# Redesigning a nanobody against a Fusobacterium PepSY-like protein

The target was a beta-lactamase-inhibitor-like, PepSY-like domain-containing protein from Fusobacterium, possibly just one domain of it.

Target sequence: MKKLLIISLFIISALSFADNNPYDYVEDKLQLKYVELTDGKNKLDIDDIDVGSFNNKIYVNMEVEAFSGDGGWSKFDKASYDKIATQIADDIRKMTNTSDKIEITLVLEREIGKDMLLHEGEY

Starting nanobody (VHH): QVQLQESGGGLVQAGGSLRLSCAASGSIFKIDVMGWYRQAPGKQRELVAAINNIGITKYANSVKGRFTISRDNAANTVYLQMNSLKPEDTAVYYCNVLLRLLSGPVGDYWGQGTQVTVSS

Here is the predicted structure of the unmutated complex.
């Protein structure tokens, strides 16, 4: 597991407990807008989207769910994922009035098996 | 490009009801999320309720069971039915929409706010 992923999850979790999380309104809108990832053929249900910041950089943790395996991620068109991730980043930049690139982490939550890092990238 | 017209605020006694509405107009391709936020004096703006384009909703815990959000996609209008109003519901209520413009970009638009005052 990469050190950056661990730091990002810890920071997002800590910010989620604060009454004055500056990204609560961003999370609320993203969670309502993005209910699934799809490439037209494959789908992954989005369970949660968390937004936080560390050292003036915005981080997103996006959780999708499956019963087991990789949820079909190996068959998912990665160019289609990058377009969706870019759209999420554009939404965040618009809502927060920033122009920075945003790190987005995709994690699979499994009914059987441990959580699995599917992808991370900057958008 | 986009205008939001809010209406329905005012003064009401505790236990009463109000219905807010907000109509979006302009060069709109699609409205993804519509909602209501509120800000009381000395407090940060907070979510009241929001609804996506297929009817999935989110509510603040403080208003669940008392407030109902709905939208009319054909009219690009969102409504907030506010029942069993309490003095702590007193705030300026802001309509918000997250949308895509006909020209392509994302837009995040806020209304000018409408005062809701609940007297005891």
């Amino acid at each position: 597991m990469k050190k950056l992923l661990i730091i990002s999850l810890f920071i997002i979790s800590a910010l989620s407990f604060a009454d004055n999380n500056p990204y609560d309104y961003v999370e609320d809108k993203l969670q309502l807008k993005y209910v699934e990832l799809t490439d037209g053929k494959n789908k992954l249900d989005i369970d949660d989207i968390d937004v936080g910041s560390f050292n003036n950089k915005i981080y997103v943790n996006m959780e999708v769910e499956a019963f087991s395996g990789d949820g079909g991620w190996s068959k998912f068109d990665k160019a289609s994922y990058d377009k969706i991730a870019t759209q999420i980043a554009d939404d965040i930049r618009k809502m927060t009035n920033t122009s920075d690139k945003i790190e987005i982490t995709l994690v699979l939550e499994r009914e059987i098996g441990k959580d699995m890092l599917l992808h991370e990238g900057e958008y | 490009q986009v205008q939001l017209q809010e209406s329905g605020g005012g003064l009401v006694q505790a236990g009463g009801s109000l219905r807010l509405s907000c109509a979006a107009s302009g060069s709109i391709f699609k409205i993804d999320v519509m909602g209501w936020y509120r800000q009381a004096p000395g407090k940060q703006r907070e979510l009241v309720a929001a609804i996506n384009n297929i009817g999935i909703t989110k509510y603040a815990n403080s208003v669940k069971g008392r407030f109902t959000i709905s939208r009319d996609n054909a009219a690009n209008t969102v409504y907030l039915q506010m029942n069993s109003l309490k003095p702590e519901d007193t705030a300026v209520y802001y309509c918000n929409v997250l949308l895509r413009l006909l020209s392509g970009p994302v837009g995040d638009y806020w209304g000018q706010g409408t005062q809701v005052t609940v007297s005891s």

The site was mostly helical, with target Tyr25, Asp28, Lys29, Gln31, Leu32 and Lys33 along one stretch, Val35 in the following loop, and Asp91, Lys94 and Met95 on another helical stretch. The nanobody's CDR1 lay over target Leu32 and Lys33, CDR2 met Asp28, Gln31 and Leu32, and CDR3 reached from Lys29 to the patch around Met95. Framework residues touched target Tyr25 and Asp28.

Numbering is sequential along each chain and follows no antibody scheme. All structures and binding outcomes here were computed, and none was measured.

## 1. Ile56Met/Arg100Gln

Ile56Met/Arg100Gln ranked better than the starting design and became the running best. In CDR2, Ile56 had only grazed target Leu32 and Val35, whereas the longer methionine packed against Val35. In CDR3, Arg100 had held a positive charge near target Lys33, while the neutral glutamine made no lasting contact. Better packing or relief of repulsion could each explain the gain.

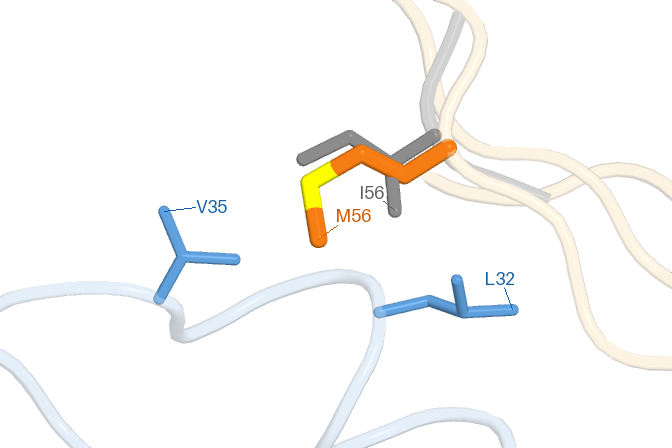
Ile56Met beside target Leu32 and Val35, with the old side chain in gray, the new one in orange and target residues in blue. Each close-up shows one of several predicted models, with close polar atoms joined by dashes; the text follows the consensus of the predictions, so the two can differ.

## 2. Asn52Lys/Leu98Val

Asn52Lys/Leu98Val gave a large predicted loss against the running best. Asn52 in CDR2 had rested on target Leu32 and hydrogen-bonded to its backbone, and Leu98 in CDR3 had packed against target Lys29 and Met95. The mutant could not be placed reliably. Lysine may have been too long for that hydrogen bond, or valine too short to replace leucine.

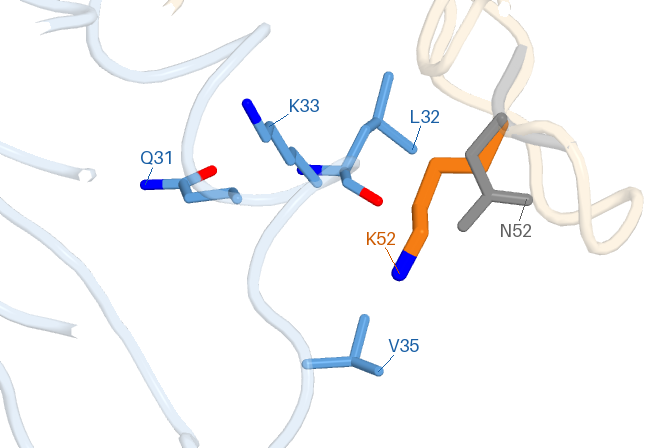
Asn52Lys overlaid on the earlier design's pose, with target Gln31, Leu32, Lys33 and Val35.

## 3. Asn52Ile/Thr57Met

With Asn52Ile/Thr57Met, both in CDR2, the nanobody was much less likely to bind, by the model. No convincing binding mode emerged. An isoleucine side chain cannot make Asn52's hydrogen bond to the backbone of target Leu32, which offered one explanation. Binder Thr57 had only brushed that leucine, but a cost from the larger methionine could not be excluded.

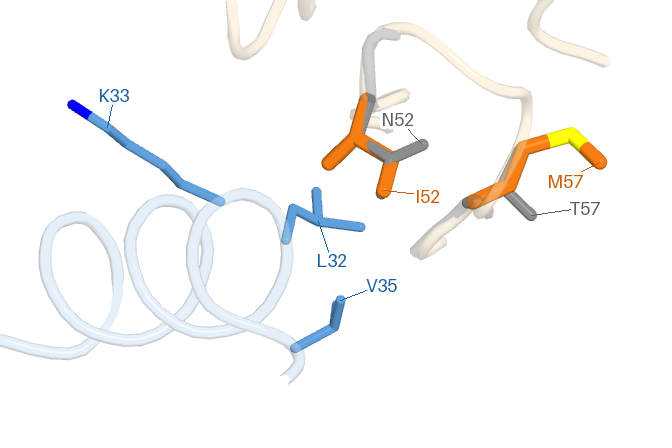
Asn52Ile/Thr57Met superimposed on the earlier pose, near target Leu32, Lys33 and Val35.

## 4. Ala50Tyr/Lys58Asn

The CDR2 pair Ala50Tyr/Lys58Asn was predicted to be strongly deleterious. Binder Lys58 had formed a salt bridge with target Asp28, hydrogen-bonded to Gln31 and lain against Leu32. Asparagine lacks both its charge and its reach. Binder Ala50 had sat at the edge of target Leu32, where a tyrosine ring might not fit. Both ideas remained inferences, since the mutant's position was uncertain.

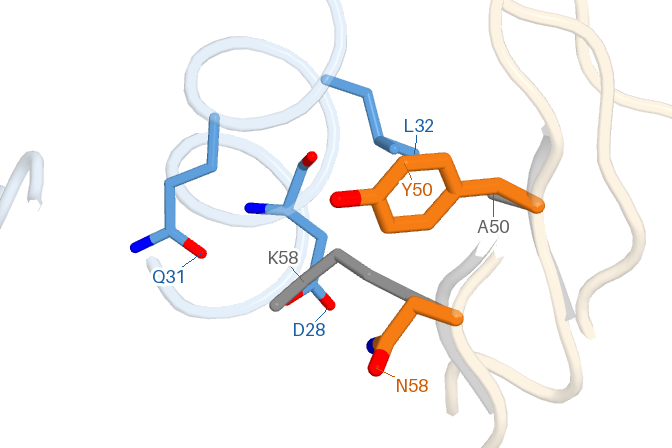
Ala50Tyr/Lys58Asn placed on the earlier pose, with target Asp28, Gln31 and Leu32.

## 5. Pro105Glu

The Pro105Glu mutant was expected to be a stronger binder and became the running best. Neither residue at this CDR3 position touched the target consistently, so the contacts did not explain the result. Removing proline may have freed the loop's backbone, or a negative charge may have suited a site rich in lysines.

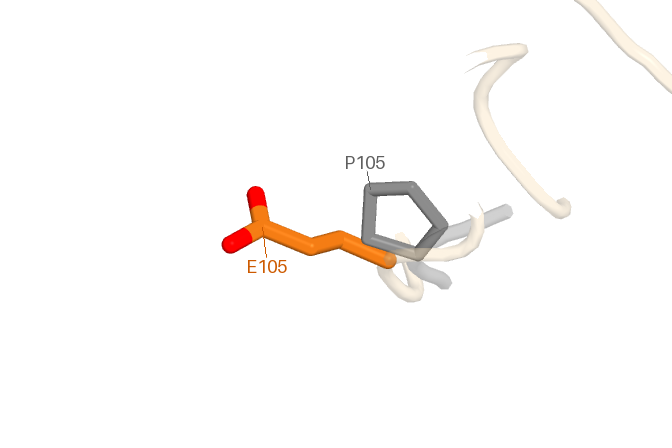
Pro105Glu, with no target residue close enough to be drawn.

## 6. Met56Ile/Asn96Ser

Met56Ile/Asn96Ser brought a predicted gain and was carried forward along with Gln100 and Glu105. Restoring Ile56 traded packing on target Val35 for light contact with Leu32 and Val35. In CDR3, the smaller Ser96 kept the hydrogen bond to target Lys29.

Elsewhere, framework Tyr37 gained a hydrogen bond to target Asp28, and framework Trp110 settled against target Tyr25. Binder Lys58 lost its packing on target Asp28 and Gln31 but kept its polar bonds to them. Serine may have let the nanobody seat differently, although neither substitution was tested alone.

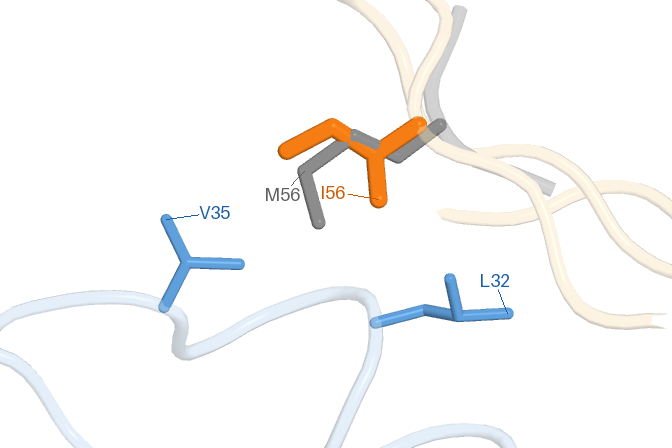
Met56Ile next to target Leu32 and Val35.

## 7. Leu98Ile

Leu98Ile ranked far worse than the new running best. Like leucine, isoleucine packed against target Lys29 and Met95, so the contact partners did not account for the drop. Isoleucine branches closer to the backbone, which may have spoiled the fit or the shape of CDR3. This single substitution showed that hydrophobicity alone was not enough here.

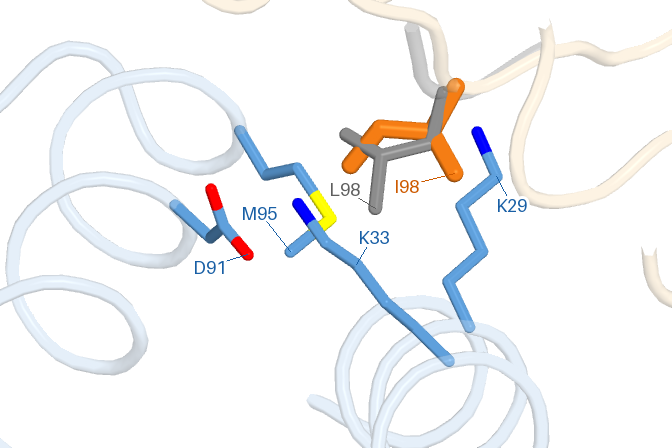
Leu98Ile among target Lys29, Lys33, Asp91 and Met95.

## 8. Ile56Asn/Asp108Glu

Ile56Asn/Asp108Glu was expected to be a much weaker binder. Binder Asn56 skimmed target Leu32 and Val35 as isoleucine had. In CDR3, Glu108 kept aspartate's salt bridge to target Lys29 and its contact with Met95, and added packing on Tyr25 and Lys29. These contacts gave no clear reason for the loss. The longer acid may have been strained, or a polar residue at 56 poorly suited to its hydrophobic neighbours.

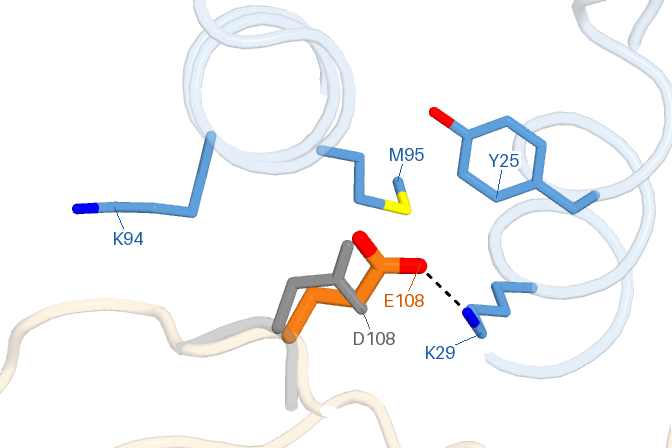
Asp108Glu with target Tyr25, Lys29, Lys94 and Met95.

## 9. Ile56Leu/Ser96Lys

For Ile56Leu/Ser96Lys, the predicted loss was large. No dependable complex was obtained. Binder Ser96 had hydrogen-bonded to target Lys29, so a lysine there would plausibly bring both crowding and repulsion. Leucine at the lightly engaged position 56 looked like the milder change, but its effect was not isolated.

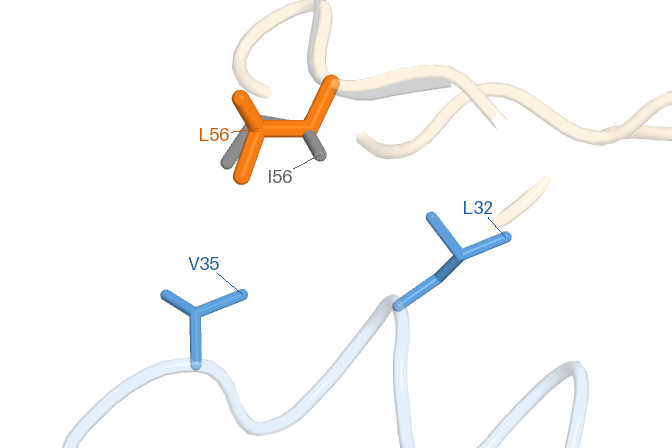
Ile56Leu overlaid on the earlier pose, beside target Leu32 and Val35.

## 10. Leu98Lys/Val106Gln

The model rated Leu98Lys/Val106Gln far less likely to bind. In CDR3, Leu98 had covered target Lys29 and Met95, and Val106 had leaned on target Asp91 and Lys94. Charged residues have nonpolar carbons too, and these aliphatic side chains probably packed against them. The mutant found no clear orientation, perhaps because polar replacements packed poorly or because Lys98 repelled the target's lysines.

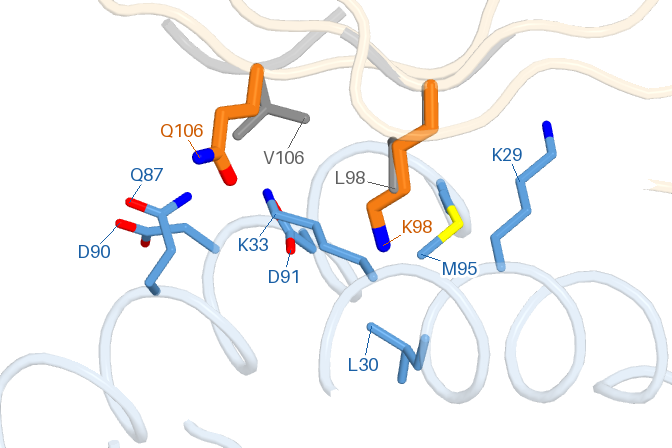
Leu98Lys/Val106Gln set on the earlier pose, with target residues including Lys29, Lys33, Asp91 and Met95.

## 11. Ile51Met/Lys58Tyr

Ile51Met/Lys58Tyr, in CDR2, ranked worse than the running best. Tyr58 lost lysine's salt bridge to target Asp28 and hydrogen bond to Gln31, and hardly reached Leu32. Met51 gave up a faint contact with that same leucine. Framework Leu47 gained packing on target Asp28, while binder Val33 lost its packing on target Lys29. The missing polar bonds seemed the likeliest cause, though Met51 may have contributed.

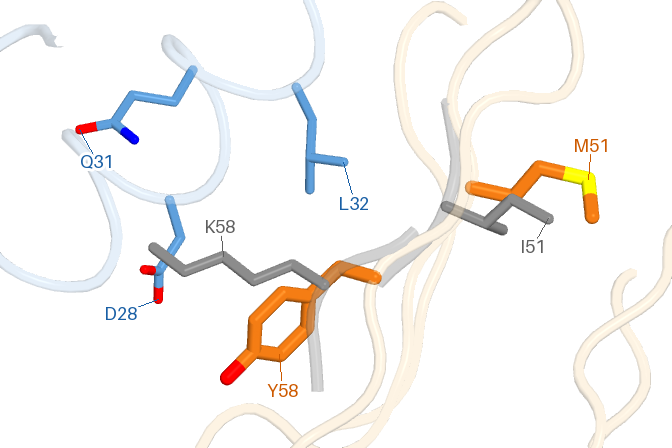
Ile51Met/Lys58Tyr with target Asp28, Gln31 and Leu32.

## 12. Ile56Leu/Ser96Glu

Ile56Leu/Ser96Glu was predicted to be highly deleterious. Binder Leu56 packed against target Leu32, and Glu96 formed a salt bridge with target Lys29 in place of serine's hydrogen bond. However, binder Asp108 lost its own bridge to that lysine and Leu98 stopped packing on it. Binder Tyr37 exchanged its hydrogen bond to target Asp28 for contact with Lys29. The new charge pair appeared to displace existing interactions, although Leu56, shared with mutant 9, could also have mattered.

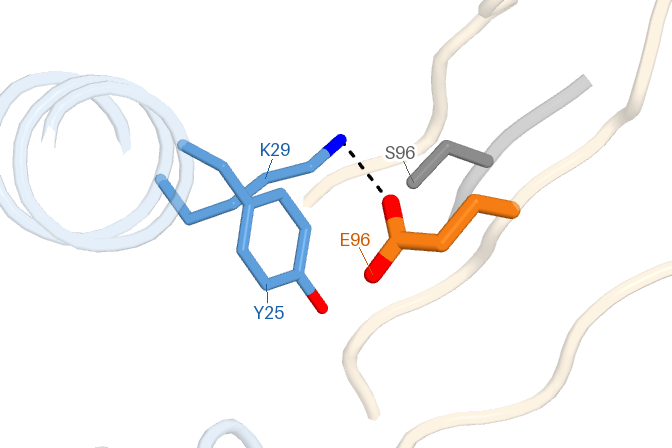
Ser96Glu beside target Tyr25 and Lys29.

## 13. Val33Arg/Asp108Tyr

A large predicted loss followed Val33Arg/Asp108Tyr. Val33 in CDR1 had nestled among target Lys29, Leu32 and Lys33, an unpromising place for a long, positive arginine. Tyrosine at binder position 108 removed the acid that had paired with target Lys29. Either change could have been why the model failed to settle on a complex.

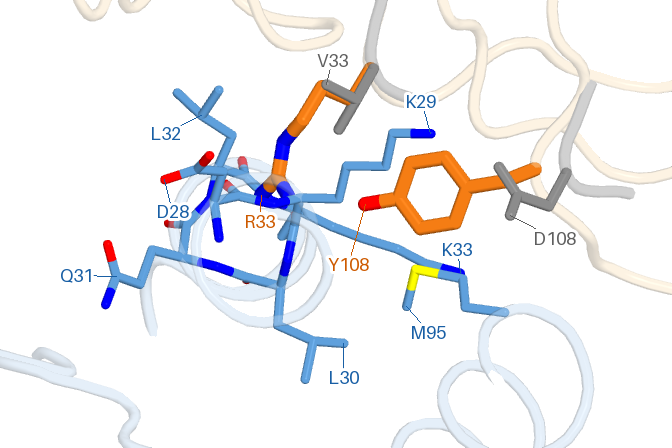
Val33Arg/Asp108Tyr superimposed on the earlier pose, with target Asp28 through Lys33 and Met95.

## 14. Ile51Val/Val97Thr

Ile51Val/Val97Thr was predicted to be roughly neutral and was not carried forward. Binder Val51 stayed in marginal contact with target Leu32. In CDR3, Val97 had scarcely met target Lys29, whereas Thr97 made a backbone hydrogen bond with it, to no evident benefit. Modest changes seemed tolerable at these positions, unless their effects cancelled.

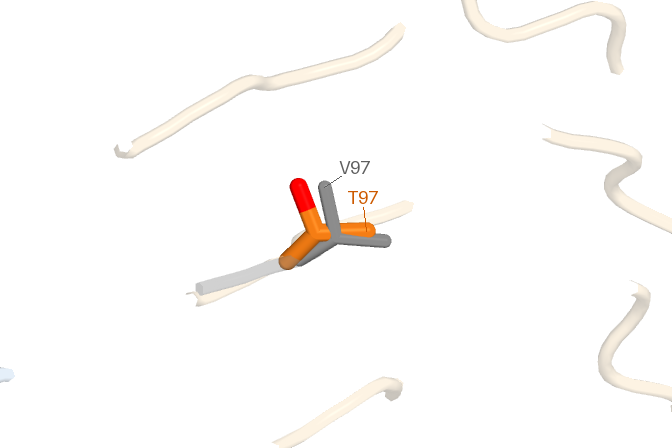
Val97Thr, with no target residue near enough to be shown.

## 15. Asp32Glu/Leu98Trp

Asp32Glu/Leu98Trp ranked much worse. In CDR1, Glu32 still touched target Lys33 but lost aspartate's salt bridge to it. Binder Trp98 kept contact with target Lys29 and Met95 and spread onto Asp91 and Lys94, which binder Val106 no longer packed against. Binder Val33 also lost its packing on target Lys33. The large ring may have displaced its neighbour, and the broken salt bridge may have added to the cost.

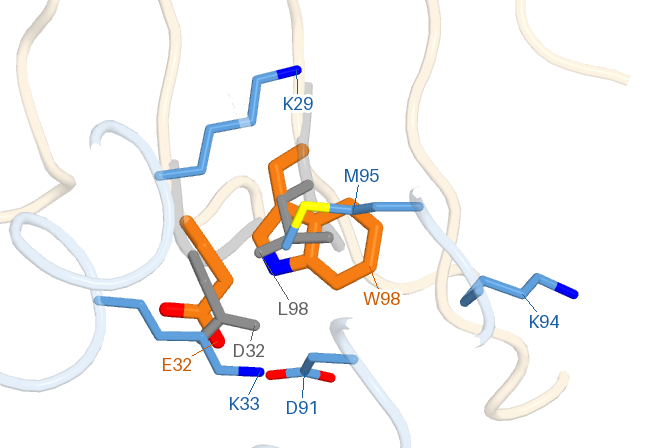
Asp32Glu/Leu98Trp with target Lys29, Lys33, Asp91, Lys94 and Met95.

## 16. Lys58Ala/Val106Tyr

Lys58Ala/Val106Tyr was expected to give a far weaker binder. Alanine could not supply Lys58's polar bonds to target Asp28 and Gln31, and tyrosine may have been too bulky where Val106 had met target Asp91 and Lys94. The mutant had no trustworthy placement, and the two effects could not be separated.

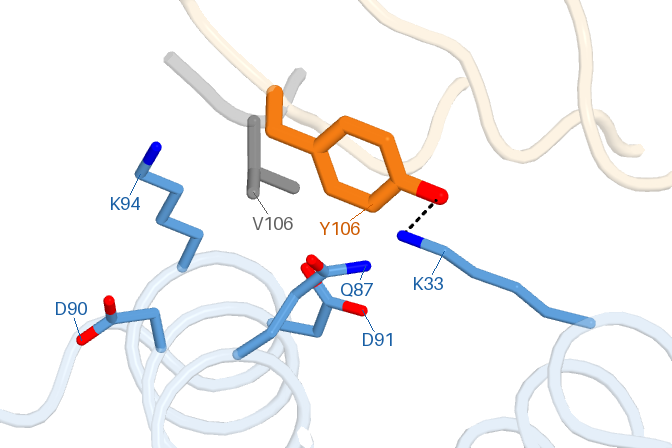
Val106Tyr with target Lys33, Gln87, Asp90, Asp91 and Lys94.

## 17. Asp32Leu/Asn52Asp

By the model, Asp32Leu/Asn52Asp made binding much less likely. Its binding geometry was unresolved. Leucine removed the charge that had paired with target Lys33. Aspartate resembles asparagine in shape but lacks its hydrogen-bond donor, so it may have broken the link to the backbone of target Leu32.

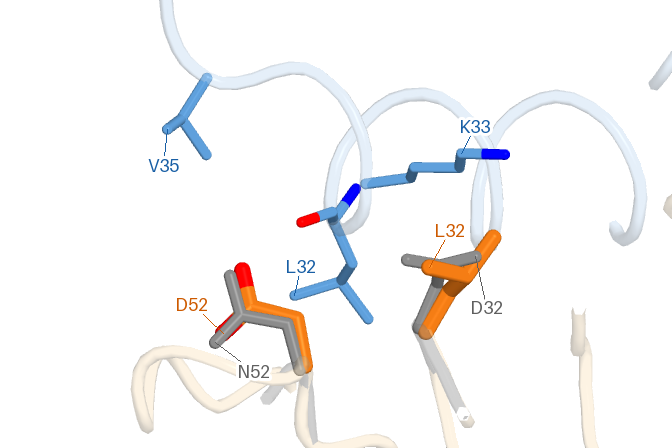
Asp32Leu/Asn52Asp overlaid on the earlier pose, near target Leu32, Lys33 and Val35.

## The final design and what the predictions favor

The best design overall was mutant 6. It ranked far better than the start and differed from it by Asn96Ser/Arg100Gln/Pro105Glu. Its interface was predicted with confidence and also included a hydrogen bond from framework Gln44 to target Asn20.

Final sequence: QVQLQESGGGLVQAGGSLRLSCAASGSIFKIDVMGWYRQAPGKQRELVAAINNIGITKYANSVKGRFTISRDNAANTVYLQMNSLKPEDTAVYYCSVLLQLLSGEVGDYWGQGTQVTVSS

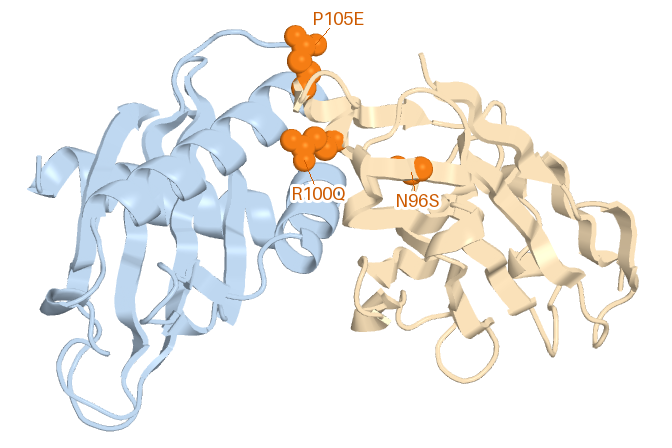
The whole final complex, with the target in pale blue, the nanobody in pale orange and the side chains that differ from the start as orange spheres.

The predictions favor a binder that surrounds target Lys29 and Lys33 with closely fitting partners. On the nanobody, that means short acids at 32 and 108 for the salt bridges, a small hydrogen-bonding residue at 96 and a compact hydrophobe at 33. Leucine at 98 spans target Lys29 and Met95, and even isoleucine was a poor replacement. Valine at 106 covers target Asp91 and Lys94.

Around target Asp28, Gln31 and Leu32, the favored binder residues are Asn52 for its hydrogen bond to the backbone and Lys58 for its charge and reach. Framework Tyr37 and Trp110 provide aromatic packing against target Tyr25. Most of these preferences rest on paired substitutions or modelled contacts, so they are less certain than the one at 98.

The predictions argue against positive charge near the target's lysines, at binder positions 33, 96, 98 and 100, and against bulkier side chains that add contacts at the expense of existing ones. They favor keeping the central contacts and adjusting their surroundings, with a neutral residue at 100 and glutamate in place of proline at 105.